# Interface changes in a minibinder against an SH3b domain-containing protein

The target was an SH3b domain-containing protein from Desulfobacterales, possibly represented here by a single domain. Its binding site combined strands and loops bearing aromatic, hydroxyl and lysine side chains.

Target sequence: MLIFSITALYHFYETTHGTQAVILDREVSVRSGFDDSSTELFVLHAGTRVAVEKKSKDFLKICFSDDKIGWIKAKEAGLI

Starting binder, 83 residues: NSMEIIKREIEETVKEIIRVVKRLGGSEEVLKKIRETVEKYRGNLKKMLIRLNGILQEFQKEKPSKEVIMLKLRVADLAADLD

This is the structural model for those sequences.
Amino acid sequence: MLIFSITALYHFYETTHGTQAVILDREVSVRSGFDDSSTELFVLHAGTRVAVEKKSKDFLKICFSDDKIGWIKAKEAGLI
Amino acid sequence: NSMEIIKREIEETVKEIIRVVKRLGGSEEVLKKIRETVEKYRGNLKKMLIRLNGILQEFQKEKPSKEVIMLKLRVADLAADLD
């Protein structure tokens, strides 16, 4: 149980001290790659706050939780 | 230096793609397509990675797996490193 607590604390720290973004579009598909044909891993809704792990030219790699990671179009979120 | 590290990571990722696709029952046609893509785009690593992600997406549609999803995420990571 201590391992889970440390992992959760680390994730919370990254969320509060790293780059964050807010989902702007009503529904945003988080995908396994850059293409619209890439598998949709999960959906986020407007107002959802996410950590930004990496920036590409037109894409953001975001983390909502430990198992909810993937790529969105940069225009679908606003960096904070 | 950073570019040499990225190139090494790409090579290892390509090897892993081939291993995983074989293990998941990928045809020789798919494996040949992967190898041909690596050769064709040797001079443009970002385009190589984008094309590989597309091949993996086609394979994922036929044989869904978490392993291929993780490979696609890793391939996209490497492509982003080349921006």

Binder helix 4 initially lay across target Leu41, Phe34 and Trp71 and reached target Lys54 and Lys61, while helix 3 met the target loop spanning Ser32 to Thr39. All structures and shifts in binding were computed, not measured. Each variant was made from, and compared with, the best design so far, termed the baseline.

## The polar loop and aromatic patch

Variant 1 combined p.Gln57Glu and p.Ala80Leu. Binder Gln57 had contacted target Ser37, Ser38 and Thr39, hydrogen-bonding to the last, and Ala80 had rested against target Lys54 and Trp71. So changed, the binder was predicted to bind less strongly. Glu57 kept the hydrogen bonds and Leu80 added target Phe34 and Ser56, but binder Asp83 lost its hold on target Ser56 and Lys57. Leucine may have displaced the helix end.

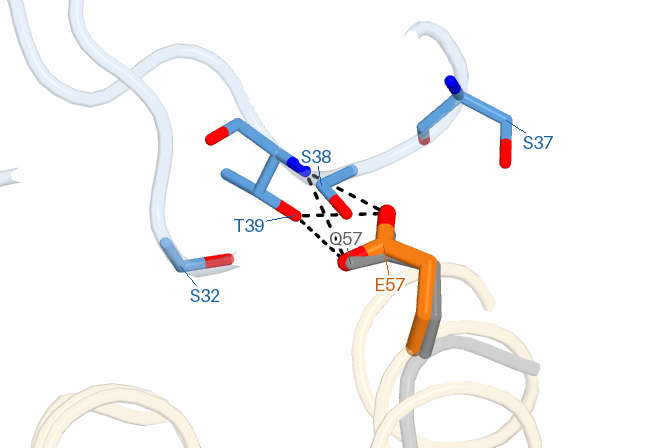
The p.Gln57Glu change beside target Ser37, Ser38 and Thr39, with the old side chain gray, the new one orange and target residues blue. Dashes in these pictures mark polar contacts in a single prediction; the discussion ignores those that don't recur across predictions.

Variant 2 altered the same two contact points with p.Gln57Asp and p.Ala80Val. Introduced into the baseline, the pair produced a large predicted gain in binding and was carried forward. Asp57 retained the hydrogen bonds to target Thr39, Val80 reached the same residues as leucine had, and binder Lys61 gained a hydrogen bond to the target Ser37 backbone. The shorter side chains perhaps fitted more easily, although neither change was tested alone.

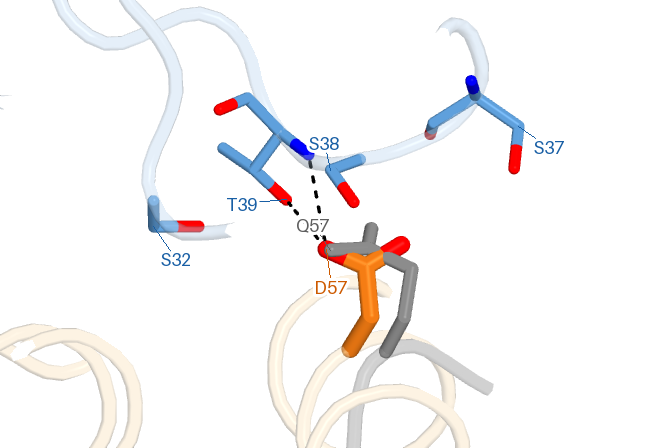
The p.Gln57Asp change beside target Ser37, Ser38 and Thr39.

## The face of helix 4

Variant 3 comprised p.Asn53Glu, p.Leu73Pro, p.Asp81Pro and p.Asp83Glu. Binder Asn53 had hydrogen-bonded to the backbone of target Ser32, a residue Leu73 also touched. Asp81 had formed a salt bridge with target Lys54, and Asp83 had grazed target Ser56. These changes pushed predicted binding sharply downward. No reliable complex emerged, plausibly because prolines, which lack a backbone amide hydrogen, disrupted helix 4.

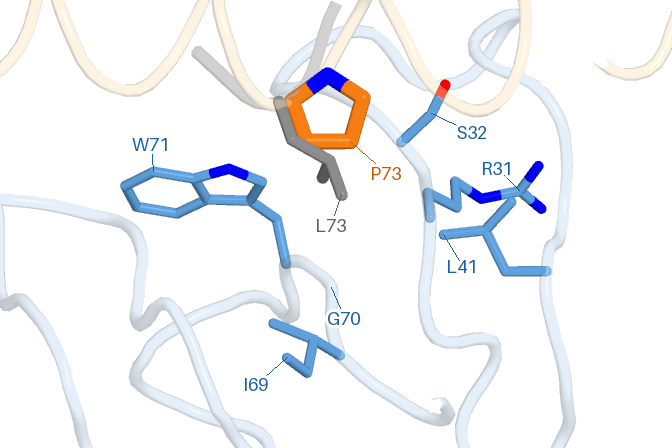
The p.Leu73Pro change near target Ser32, Leu41 and Trp71.

Variant 4 carried p.Ala76Val, where alanine had met target Phe34 and Trp71, and p.Asp81Ala, where aspartate had paired with target Lys54. Applied together, they yielded a much looser binder in the model. Its placement was uncertain; possible causes were the removed charge and a poor fit of β-branched valine against the rings.

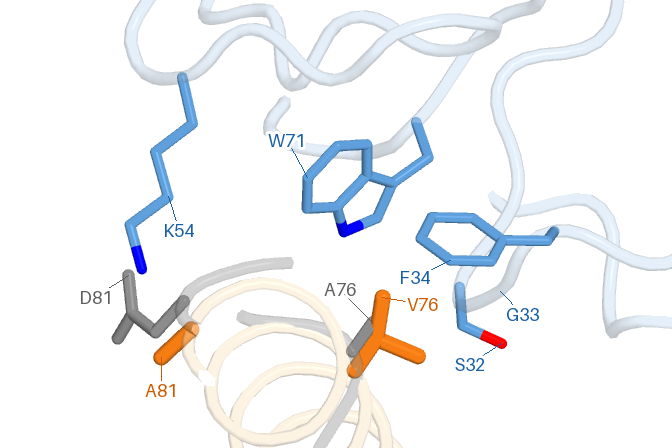
The p.Ala76Val and p.Asp81Ala changes with target Phe34, Lys54 and Trp71.

Variant 5 paired p.Lys72Ala with p.Ala79Tyr. Binder Lys72 had leaned on target Ser32, while Ala79 had scarcely reached target Phe34. In short, better binding was predicted, and this became the baseline. Tyr79 and binder Ile50 now packed against target Phe34, although binder Asp77 lost its salt bridge to target Lys54. Fuller burial of the phenyl ring probably outweighed that loss and the fainter contact from Ala72.

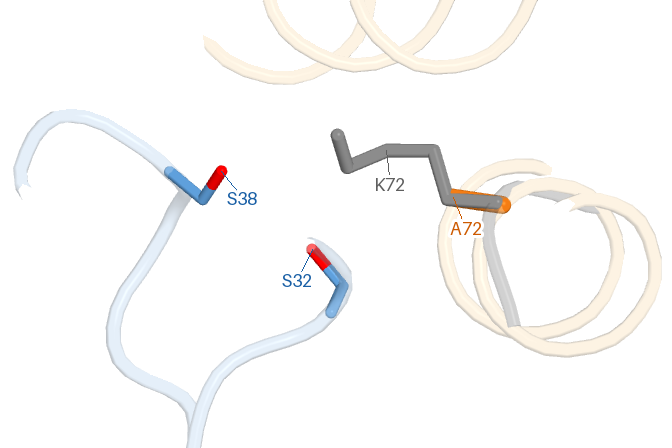
The p.Lys72Ala change near target Ser32 and Ser38.

## Contacts around target Leu41

Variant 6 introduced p.Lys61Tyr and p.Ile69Asn. Binder Lys61 had bonded to the target Ser37 backbone, and binder Ile69 had touched target Leu41. With these changes, the design was expected to bind far less strongly. Tyr61 made no lasting contact, while Asn69 stayed against the leucine. Both the lost hydrogen bond and a polar amide facing a hydrocarbon side chain may have been costly.

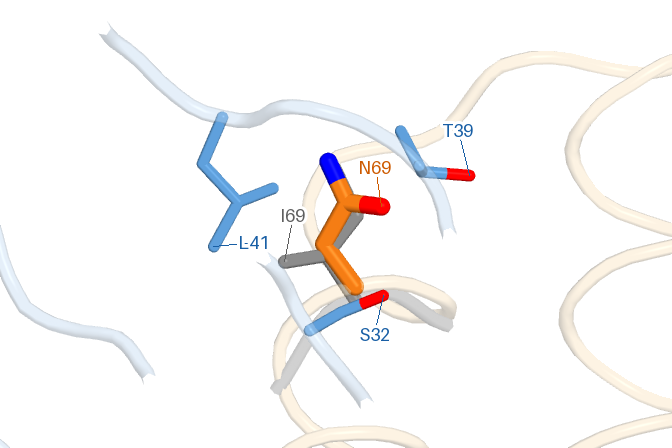
The p.Ile69Asn change beside target Ser32, Thr39 and Leu41.

Variant 7 combined p.Ile69Val, p.Ala76Ser, p.Val80Ile and p.Asp83Phe. Binder Ile69 had met target Leu41, Ala76 and Val80 the aromatic patch, and Asp83, marginally, target Ser56. In the baseline, the set produced a large loss in computed binding. Most contacts survived, though Ile80 missed target Ser56 and Phe83 found no stable partner. These small differences did not readily explain the size of the loss.

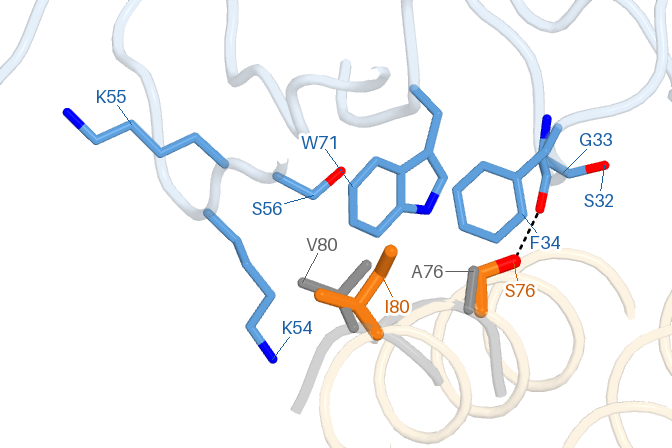
The p.Val80Ile and p.Ala76Ser changes with target Phe34, Lys54, Ser56 and Trp71.

## The target lysines and the centre of the site

Variant 8 carried p.Asn53Ile and p.Asp77Thr. Binder Asn53 had bonded to the target Ser32 backbone; Asp77 had touched target Lys54 and formed a salt bridge with target Lys61. Overall, the pair drove modelled binding steeply downward. Ile53 lay against target Phe34, Thr77 hydrogen-bonded to target Lys61, and bonds to the target backbone at Ser32, Ser37 and Thr39 disappeared. Despite new hydrogen bonds from binder Asp57, the loop was probably held less well.

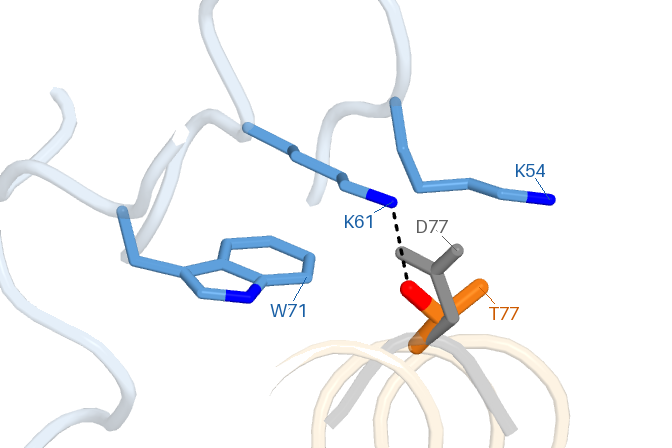
The p.Asp77Thr change near target Lys54, Lys61 and Trp71.

Variant 9 joined p.Leu73Ile to p.Asp83Tyr. Binder Leu73 had contacted target Ser32 and Leu41, and Asp83 had skimmed target Ser56. The changes yielded a binder predicted to be much looser. Ile73 made a backbone hydrogen bond to target Trp71 but lost target Leu41, and Tyr83 had no persistent contact. Branching nearer the backbone may have suited position 73 poorly.

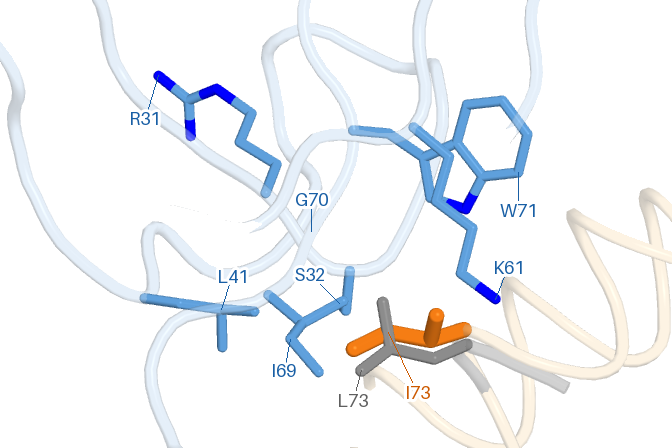
The p.Leu73Ile change among target Ser32, Leu41 and Trp71.

Variant 10 replaced the same two residues through p.Leu73Ala and p.Asp83Gln. The prediction, in brief, was far worse binding. No dependable arrangement was found, suggesting that alanine left too much of leucine's space empty.

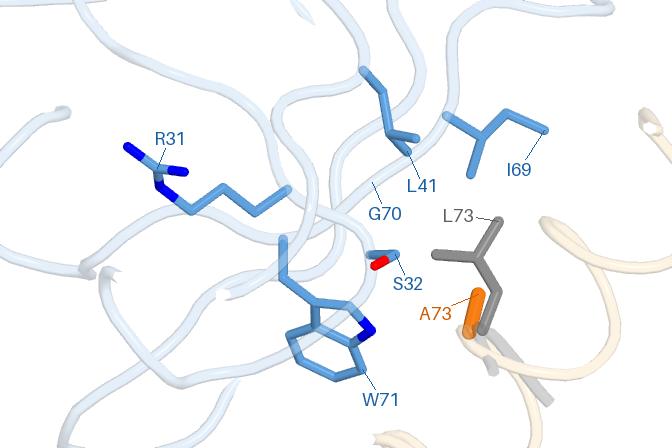
The p.Leu73Ala change among target Ser32, Leu41 and Gly70.

Variant 11 comprised p.Asp57Val, p.Leu73Tyr, p.Ala76Tyr and p.Tyr79His. Binder Asp57 had bonded to target Thr39, Leu73 had met target Ser32 and Leu41, and Ala76 and Tyr79 had shared target Phe34. Thus altered, the binder was predicted to bind far more weakly. It could not be placed reliably; the two new tyrosines may have crowded the centre while valine removed a polar anchor.

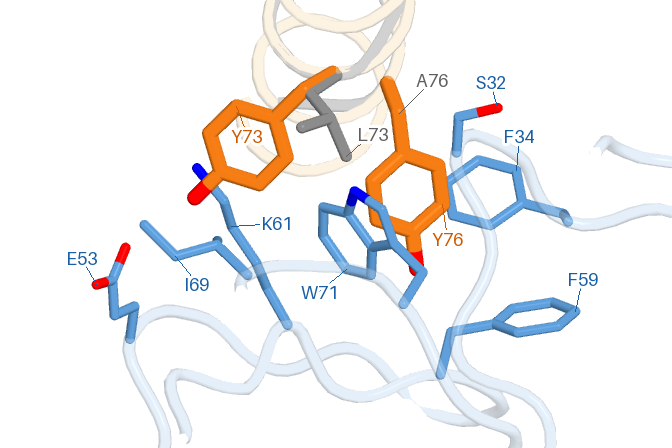
The p.Leu73Tyr and p.Ala76Tyr changes, laid onto the earlier design's pose, near target Ser32, Phe34 and Trp71.

Variant 12 introduced p.Val14Ile, p.Lys63Val, p.Ala76Met and p.Asp77Thr. Binder Val14 and Lys63 had lacked consistent target contacts, Ala76 had touched target Phe34 and Trp71, and Asp77 had engaged target Lys54 and Lys61. Added to the baseline, the changes produced a gain in predicted binding, and all four were kept. Met76 contacted both rings, Thr77 hydrogen-bonded to target Lys61, binder Asp57 bonded to target Ser32, and binder Leu73 reached target Ile69. Flexible methionine plausibly filled the aromatic patch better, though its effect was not isolated. The presence of Thr77 here pointed to p.Asn53Ile as the likelier liability in variant 8.

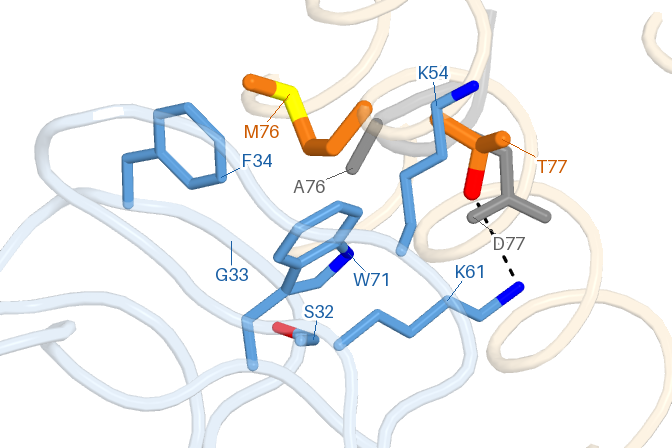
The p.Ala76Met and p.Asp77Thr changes with target Phe34, Lys54, Lys61 and Trp71.

## The surroundings of target Ser32 and Phe34

Variant 13 carried p.Asn53Leu and p.Ile69Trp, replacing the binder's hydrogen-bond partner for the target Ser32 backbone and its contact with target Leu41. Together they sent computed binding sharply downward. No trustworthy complex resulted. Leucine's side chain could not supply that bond, and tryptophan may have been too bulky.

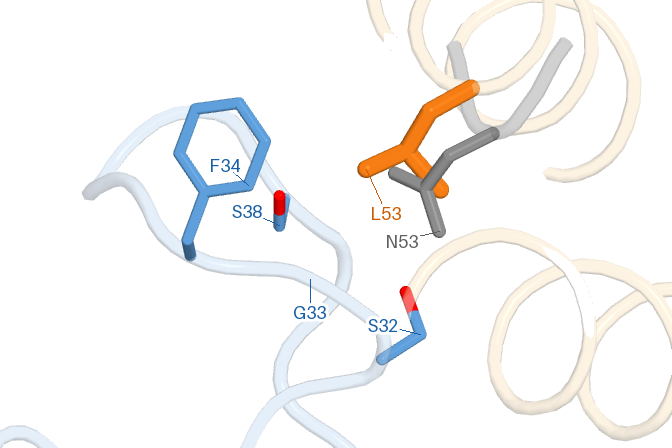
The p.Asn53Leu change beside target Ser32, Gly33 and Phe34.

Variant 14 paired p.Ala72Ile with p.Met76Tyr. Binder Ala72 had only brushed target Ser32, whereas Met76 had lain against target Phe34 and Trp71. Applied to the baseline, they gave a much looser modelled binder. Its position remained unresolved, as in the earlier variant containing Tyr76, consistent with crowding by a rigid ring, although Ile72 could also have contributed.

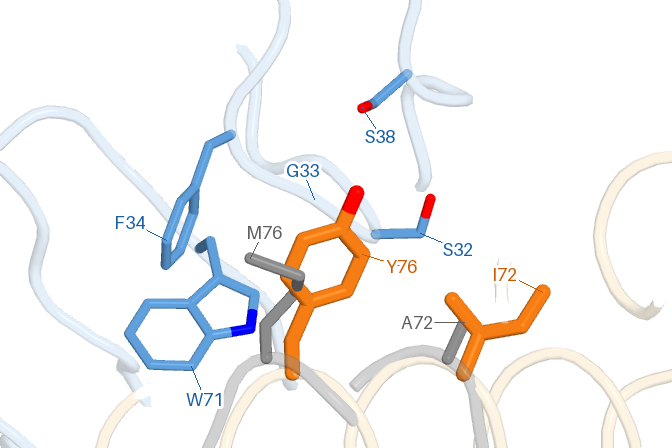
The p.Met76Tyr and p.Ala72Ile changes with target Ser32, Phe34 and Trp71.

Variant 15 combined p.Asn53Leu and p.Asp81Ser, at residues that had bonded to target Ser32 and Lys54, respectively. In summary, much worse binding was expected. Leu53 met target Phe34 instead, Ser81 hardly reached the lysine, and binder Asp57 lost target Thr39. Extra packing by binder Ile50 and Met76 apparently could not replace these polar links.

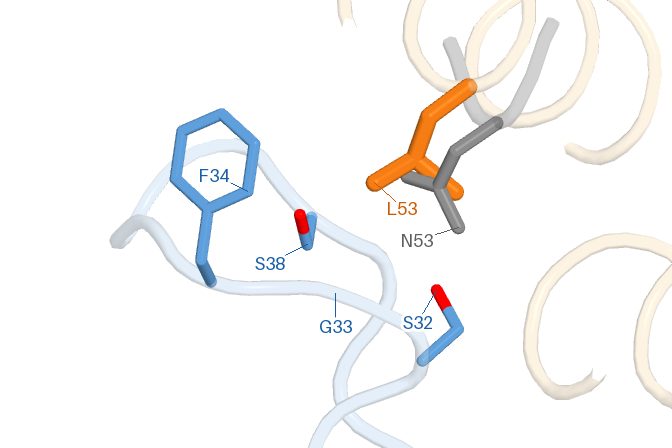
The p.Asn53Leu change near target Ser32, Phe34 and Ser38.

Variant 16 introduced p.Leu73Met and p.Met76Gln. Binder Leu73 had nestled against target Ser32, Ile69 and Gly70, and Met76 against the two rings. With both replaced, the design was predicted to bind far less strongly. No convincing binding geometry emerged; glutamine was perhaps too polar for the patch, or methionine a poor match for leucine's shape.

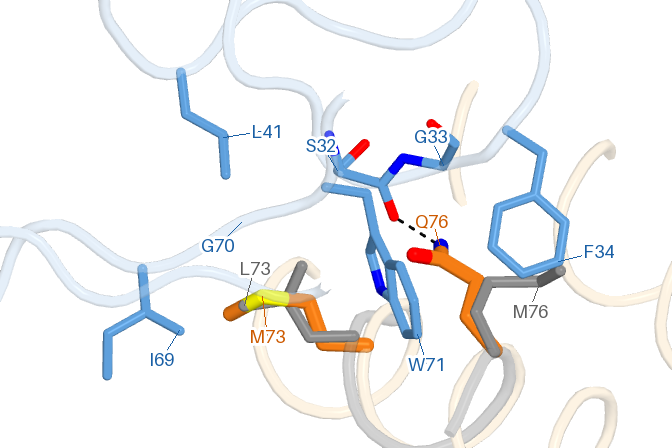
The p.Leu73Met and p.Met76Gln changes with target Ser32, Phe34, Ile69 and Trp71.

## The whole interface

Variant 12 was the best design, with predicted binding far better than at the start. It carried p.Val14Ile, p.Gln57Asp, p.Lys63Val, p.Lys72Ala, p.Ala76Met, p.Asp77Thr, p.Ala79Tyr and p.Ala80Val. Its confidently modelled interface also included a salt bridge from binder Lys66 to target Asp67.

Final binder: NSMEIIKREIEETIKEIIRVVKRLGGSEEVLKKIRETVEKYRGNLKKMLIRLNGILDEFQKEVPSKEVIMLALRVMTLYVDLD

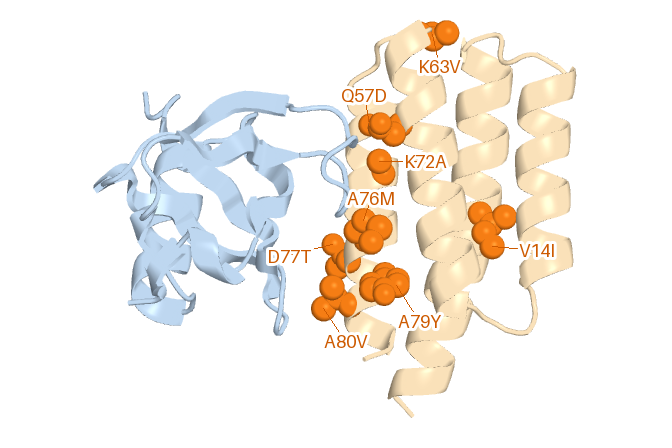
The final complex, with the target pale blue, the binder pale orange and side chains differing from the start as orange spheres.

Because changes were always made in groups, preferences at single positions remained inferences. The predictions favored a closely fitted hydrophobic face on binder helix 4: Ile69 against target Leu41, Leu73 at the centre, flexible Met76 and compact Val80 over target Phe34 and Trp71, and aromatic Tyr79 beside target Phe34. Around it they favored short polar side chains, with binder Asn53 and Asp57 hydrogen-bonding to the target loop, Thr77 meeting target Lys61, and acidic Asp81 pairing with target Lys54. They disfavored designs with prolines in helix 4, hydrophobic residues at binder position 53, any tested replacement of binder Ile69, Leu73 or Asp81, or polar, β-branched or aromatic side chains at binder position 76.